# A nanobody against a cyanophycin synthase-like domain

The target is the cyanophycin synthase-like N-terminal domain-containing protein of Berryella wangjianweii.

Target sequence: MQAGDPRQSRFQVRRIRIRADRLECTVCVPCPELRRTTPKIAQEALAMRPSLAHHACINERGRTFRAVLDDTATPHLFEHFVVDCQVRRAHDAHRTFVGTTCWICEREGLALVELSFADDLQALDAVREAAGLMNELLGRCCS

Starting nanobody, numbered sequentially along the chain: DVQLVESGGGLVQPGGSLRLSCAASESISNIFIMAWYRQGPGEQRELVAVIAGSGNANYADSVKGRFTISRDNAKNMVYLLMSNLRPEDTAVYYCNRGGFGPWGQGTQVTVSS

Predicted starting complex, target first:
């Protein structure tokens, strides 16, 4: 039995597939009530990573991630955590990263998160860190 | 994996209207964001309109009040109703999942007297 069994986590990265031009993350949010962010989750996410507020984001409410942060899918928040973690690791301060998210099966909490990357090892580390941030965040807001 | 096919483009006079259609090869109900983009001659592809799963929409400033995006999840269709067309709206129009590939062939809209 391994410490930190992913099957017990509130946010699970089930599979990572490295393509030539993108990283594909299959993620799962087992608890239905944790599949959308709330204003409380948004407040805590910004406390952890204030830069999230300024991420460019194609969405229905505005031009930044802040516009939807308090009511969006939690896999979408994970996407932006990965982007943030990749930016922090990049040598070029002007390097940008993009992503997109969709549900594979919303009833099961299963989503696909696709992300650009520069270095595959740094991208995998960014995904691991982002999953840790998600579990810390959701753990605080669920209890 | 989702194939998107744009249609409904054509030649229209200034002030005219067109409705563009985007047929998806599989369900779009699970896709968070669908969008229309356009690319004029010698220009970069630009965002025109965005629609969320909720039906809420957002528009580029250049088309606000003239264009309406909608989606029909039951039919796997996304639409762009374009009114009061101007010559500067001349472009190839593309439907996409929030700017992340793959891209379809697009549909040409030409606004000319």
């Amino acid at each position: 039995m391994q410490a930190g069994d992913p099957r017990q986590s509130r946010f699970q990265v089930r599979r990572i597939r490295i393509r030539a031009d993108r990283l594909e993350c299959t993620v799962c949010v087992p608890c239905p009530e944790l599949r959308r962010t709330t204003p409380k989750i948004a407040q805590e996410a910004l406390a952890m990573r204030p830069s999230l507020a300024h991420h460019a984001c194609i969405n229905e409410r505005g031009r930044t991630f802040r516009a939807v942060l308090d009511d969006t899918a939690t896999p979408h928040l994970f996407e932006h955590f990965v982007v943030d973690c990749q930016v922090r690791r990049a040598h070029d301060a002007h390097r940008t990263f993009v992503g997109t998210t969709c549900w594979i099966c919303e009833r099961e909490g299963l989503a696909l998160v696709e992300l650009s990357f520069a270095d595959d090892l740094q991208a995998l580390d960014a995904v691991r860190e982002a999953a840790g941030l998600m579990n810390e965040l959701l753990g605080r807001c669920c209890s | 994996d989702v194939q998107l096919v744009e249609s409904g483009g054509g030649l229209v006079q200034p002030g005219g209207s067109l409705r563009l259609s985007c047929a998806a090869s599989e369900s779009i109900s699970n896709i968070f964001i669908m969008a229309w983009y356009r690319q004029g001659p010698g220009e970069q592809r630009e965002l025109v309109a965005v629609i969320a799963g909720s039906g809420n929409a957002n528009y580029a400033d250049s088309v606000k009040g003239r264009f309406t995006i909608s989606r029909d999840n039951a039919k796997n269709m996304v639409y762009l109703l374009m009114s009061n067309l101007r010559p500067e709206d001349t472009a190839v129009y593309y439907c996409n999942r929030g700017g992340f590939g793959p891209w379809g062939q697009g549909t040409q809209v030409t606004v000319s007297s």

All structures here are modeled, so every effect on binding is a prediction, not a measurement.

## 1. G101P

The swap G101P, in CDR3, is predicted to boost binding. Glycine makes no lasting contact with the target, whereas proline grazes target R22 and V98. Binder D1 also comes near the like-charged target E24. With so little new contact, the benefit may come from proline stiffening the backbone beside binder F100. This variant becomes the parent.

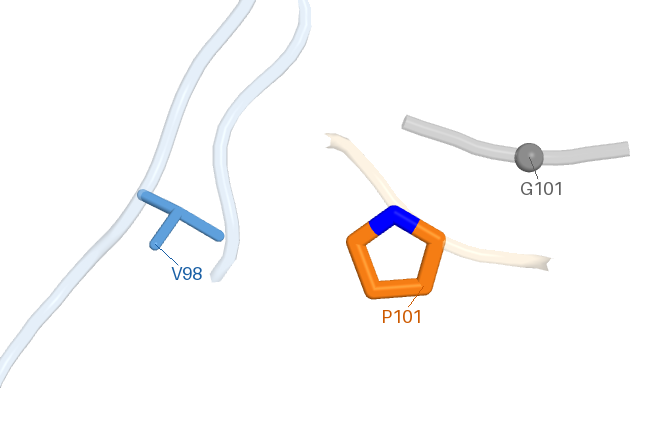
G101P near target V98, with the old side chain in gray, the new one in orange and target residues in blue. Only one of the repeated predictions is pictured each time, with dashes for its possible hydrogen bonds; a bond that most other predictions lack is treated as absent in the text.

## 2. F100G

F100G, also in CDR3, is predicted to diminish binding sharply. The parent's phenylalanine lies against target R22, V98, G99, T100 and E114. With glycine, the nanobody can no longer be placed on the target with confidence, which suggests that the ring anchors the complex. F100 stays.

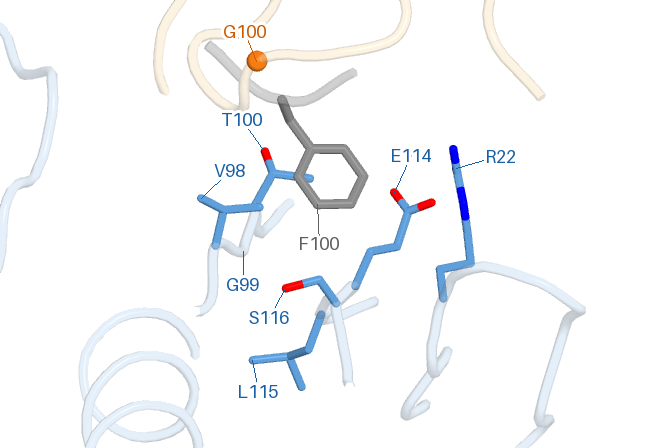
F100G laid onto the parent's pose, with target R22, V98, G99, T100 and E114.

## 3. F32L

A boost in binding is predicted for F32L, in CDR1. Phenylalanine contacts target A73, H76, T101, C102 and W103, and leucine keeps the first three. Since fewer contacts accompany a better result, the smaller, more flexible hydrophobic side chain probably fits this patch more comfortably. The swap is carried forward.

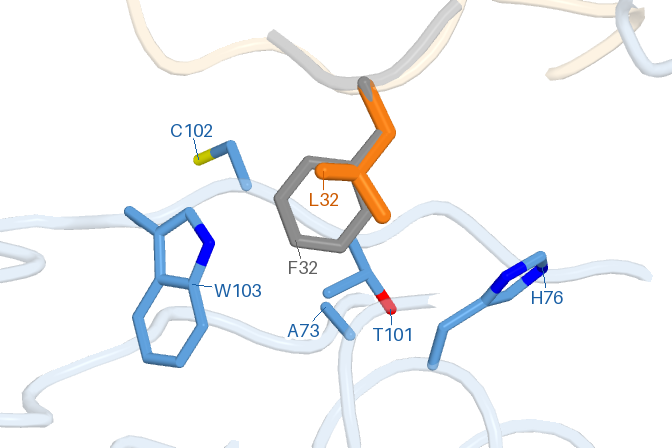
F32L among target A73, H76, T101, C102 and W103.

## 4. N58Y

In CDR2, N58Y is predicted to diminish binding severely. Asparagine rests against E60 in a target loop and hydrogen-bonds to its backbone. The tyrosine variant has no reliable modeled position on the target, perhaps because a bulky ring cannot reproduce the close polar fit of a short amide. The parent keeps N58.

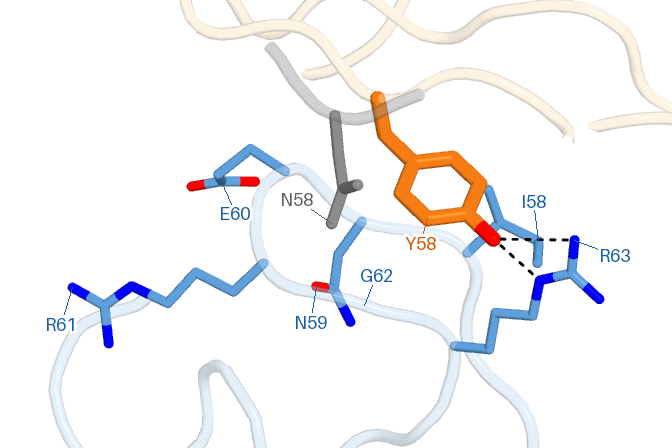
N58Y beside the target loop from I58 to R63.

## 5. S29F

S29F, in CDR1, is predicted to boost binding. Serine has no consistent partner, and phenylalanine only brushes target W103. Meanwhile, binder N58 loses its hydrogen bond to the backbone of target E60. These contacts do not readily explain the gain. F29 passes into the parent.

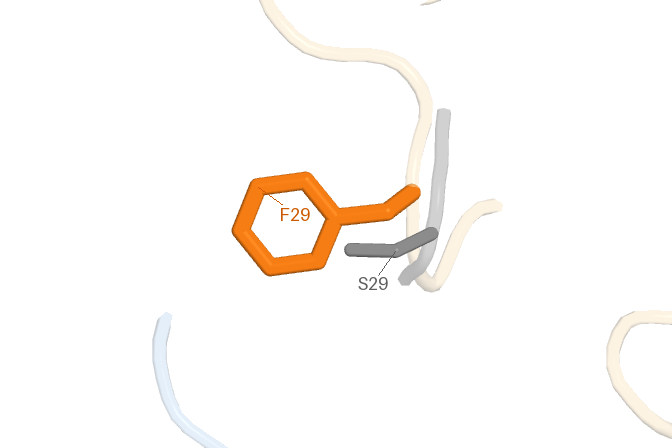
S29F, with no target residue close enough to be drawn.

## 6. I31V

The CDR1 swap I31V leaves predicted binding essentially unchanged. Both branched side chains sit against target C102, so isoleucine's extra carbon appears dispensable. Binder N30 gains a hydrogen bond to the backbone of target W103, without evident benefit. The parent retains I31.

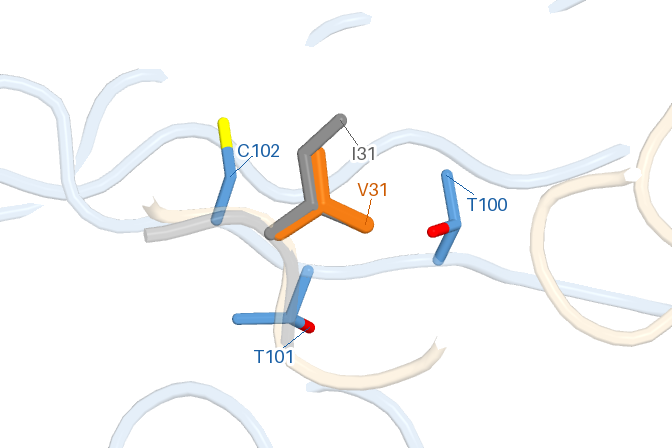
I31V next to target T100, T101 and C102.

## 7. V50L

Predicted binding is greatly diminished by V50L, in CDR2. Valine contacts target I58 and N59, and leucine reaches E60 as well. Binder N30 and N58 also gain hydrogen bonds to the backbone of target W103 and E60, respectively. The added contacts do not account for the loss, though the longer side chain may crowd the target loop. V50 remains.

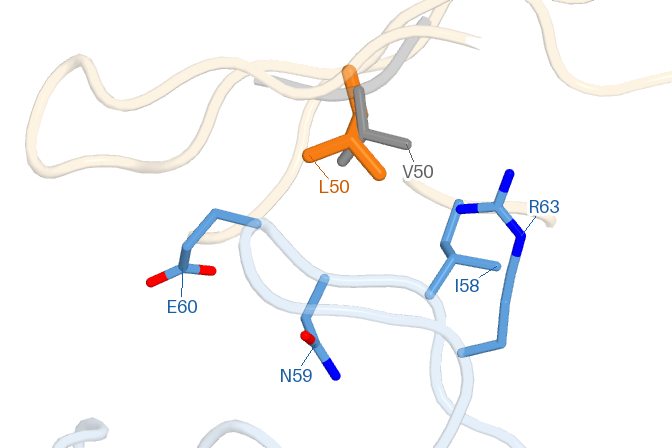
V50L facing target I58, N59, E60 and R63.

## 8. F100A

With F100A in CDR3, binding is predicted to diminish steeply. In this parent, the ring touches target R22, V98, G99, T100, E114 and L115. Alanine, like glycine, yields no dependable model of the complex. A methyl group is presumably too small to cover this surface, and the swap is dropped.

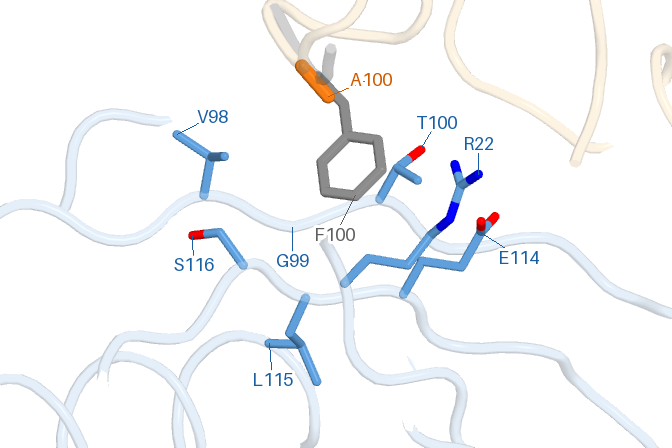
F100A laid onto the parent's pose, with target R22, V98, T100, E114 and L115.

## 9. F100R

F100R is predicted to diminish binding drastically. Arginine is large and could in principle pair with target E114, but the ring's contacts give way to an uncertain binding arrangement. Its charge would also lie near target R22. Taken with glycine and alanine, this suggests that the site needs nonpolar bulk, which length alone cannot supply. F100 is kept.

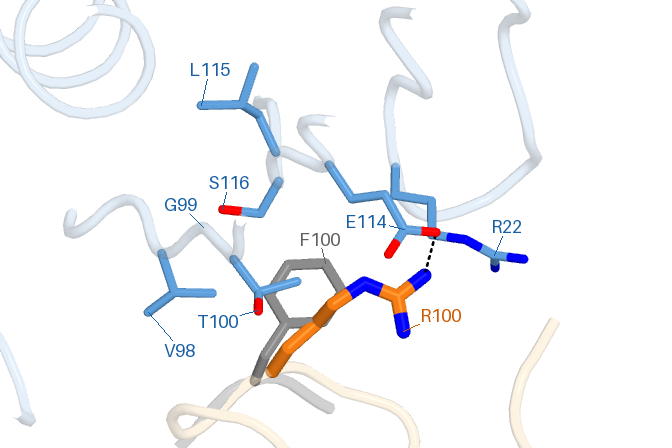
F100R among target R22, V98, T100, E114 and L115.

## 10. L32F

The CDR1 reversal L32F is predicted to diminish binding markedly. Leucine nestles against target A73, H76 and T101, and its backbone hydrogen-bonds to that of T101. Phenylalanine extends to target C102 and W103 but lacks that bond. The ring may hold the two backbones apart, consistent with the earlier preference for leucine. L32 stays.

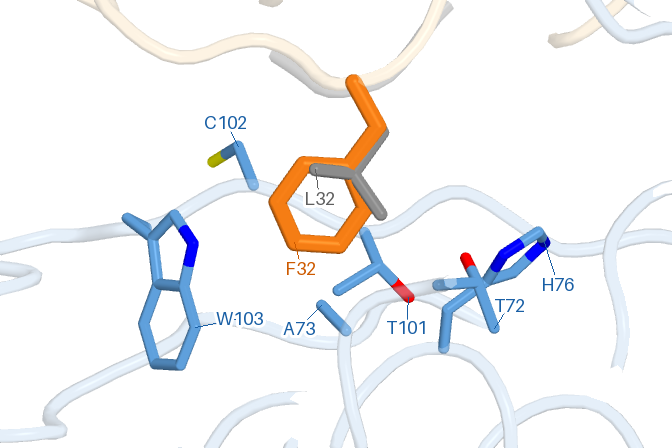
L32F with target A73, H76, T101, C102 and W103.

## 11. N58E

A large drop in binding is predicted for N58E, in CDR2. Asparagine lies against target E60, whereas the glutamate variant has no well-defined placement. Repulsion between two acidic side chains is a plausible cause. Neutral tyrosine also fares badly here, so size may matter as well as charge. The parent is unchanged.

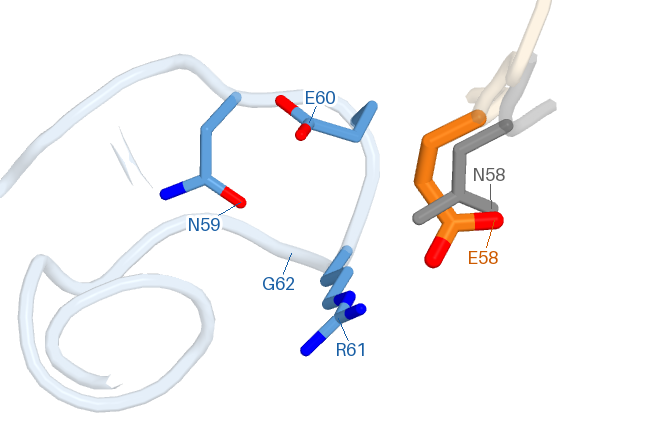
N58E near target N59, E60, R61 and G62.

## 12. N30R

N30R, in CDR1, is predicted to boost binding. Both residues form a backbone-to-backbone hydrogen bond with target W103, but the long, positive arginine adds a salt bridge to E106 on a target helix. This pairing likely explains the gain, which comes despite the loss of a salt bridge between binder D1 and target R22. The variant becomes the parent.

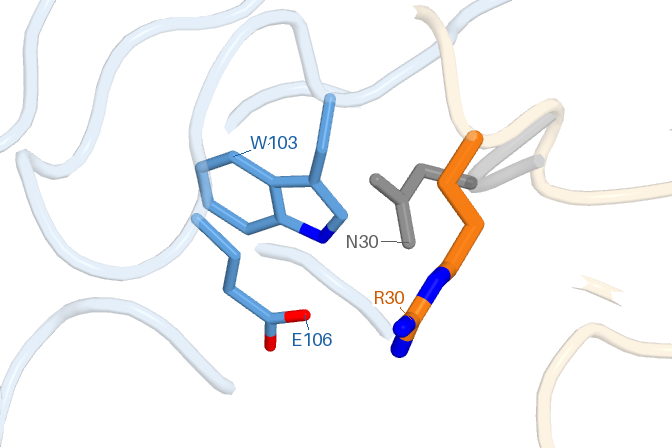
N30R with target W103 and E106.

## 13. L32T

Swapping in threonine, L32T, is predicted to diminish binding substantially. Here the parent's leucine contacts target A73, H76, T101, C102 and W103, and bonds to the T101 backbone. Threonine keeps a hydrogen bond to that backbone but loses the packing, probably because it is too short and polar.

Elsewhere, binder D1 regains its salt bridge with target R22, and binder R97 no longer sits close to that like charge. Neither change makes up the loss, and L32 is retained.

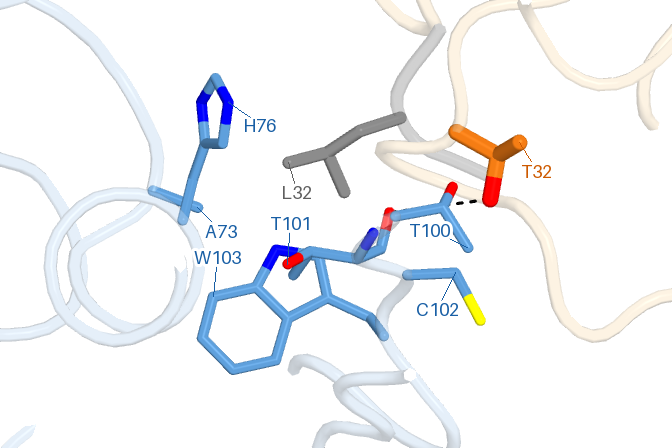
L32T among target A73, H76, T101, C102 and W103.

## 14. R30F

R30F, in CDR1, is predicted to diminish binding strongly. The backbone hydrogen bond with target W103 survives, but an uncharged ring cannot form the salt bridge to target E106. The bridge from binder D1 to target R22 returns without rescuing the variant. This supports the inference that position 30 benefits from charge rather than bulk. R30 stays.

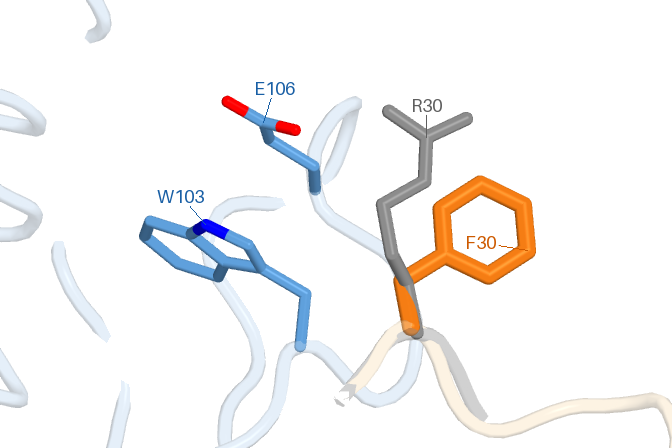
R30F beside target W103 and E106.

## 15. F29G

Binding is predicted to get a boost from F29G, in CDR1. In this parent, phenylalanine lies against target C102 and I104. Glycine only skims target W103 and I104, while neighboring binder I28 now settles against C102.

Phenylalanine improves on serine and glycine improves on phenylalanine, so no simple size rule applies. Position 29 may act through the shape of the loop, with glycine letting I28 take over the contact. The swap is kept.

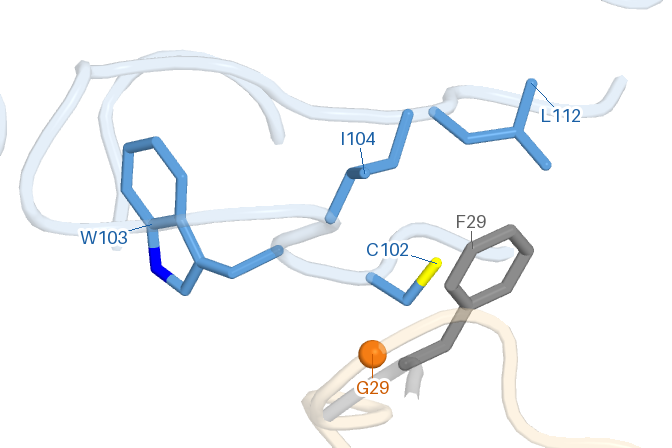
F29G near target C102, W103 and I104.

## The resulting design

The best design carries S29G (by way of phenylalanine), N30R, F32L and G101P. It has a confidently modeled interface and is predicted to bind far better than the starting nanobody.

Final sequence: DVQLVESGGGLVQPGGSLRLSCAASESIGRILIMAWYRQGPGEQRELVAVIAGSGNANYADSVKGRFTISRDNAKNMVYLLMSNLRPEDTAVYYCNRGGFPPWGQGTQVTVSS

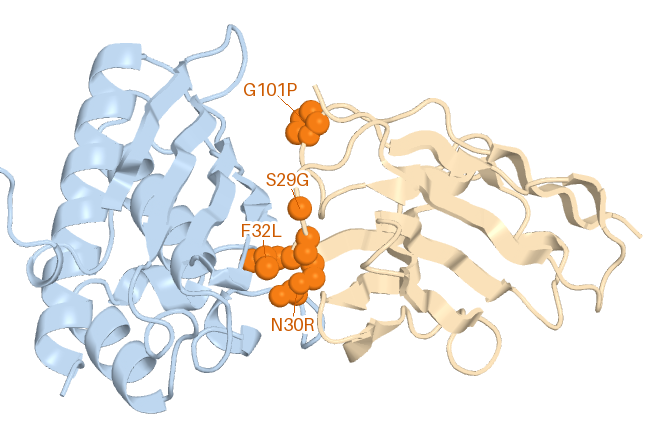
The final complex, with the target in pale blue, the binder in pale orange and side chains that differ from the start as orange spheres.

## What this target wants from a binder

In CDR3, the predictions favor phenylalanine at position 100, covering the target surface around V98, T100 and L115, with proline following at 101. Binder R97 forms a salt bridge with target E114, though no swap tests its importance.

In CDR1, they favor a medium hydrophobic side chain, leucine, at 32, against target A73, H76 and T101. Position 30 benefits from arginine reaching target E106, and both positions bond to the backbone of a target strand. Glycine does best at 29, while isoleucine and valine serve equally at 31.

In CDR2, they favor compact residues against the target's I58 to E60 loop: valine at 50 and neutral, polar asparagine at 58.

The predictions argue against small or positively charged residues at binder position 100, an aromatic or short polar residue at 32, phenylalanine at 30, leucine at 50, and bulk or negative charge at 58. Extra contacts alone are a poor guide, as V50L and L32F both touch more target residues yet are predicted to bind much less well.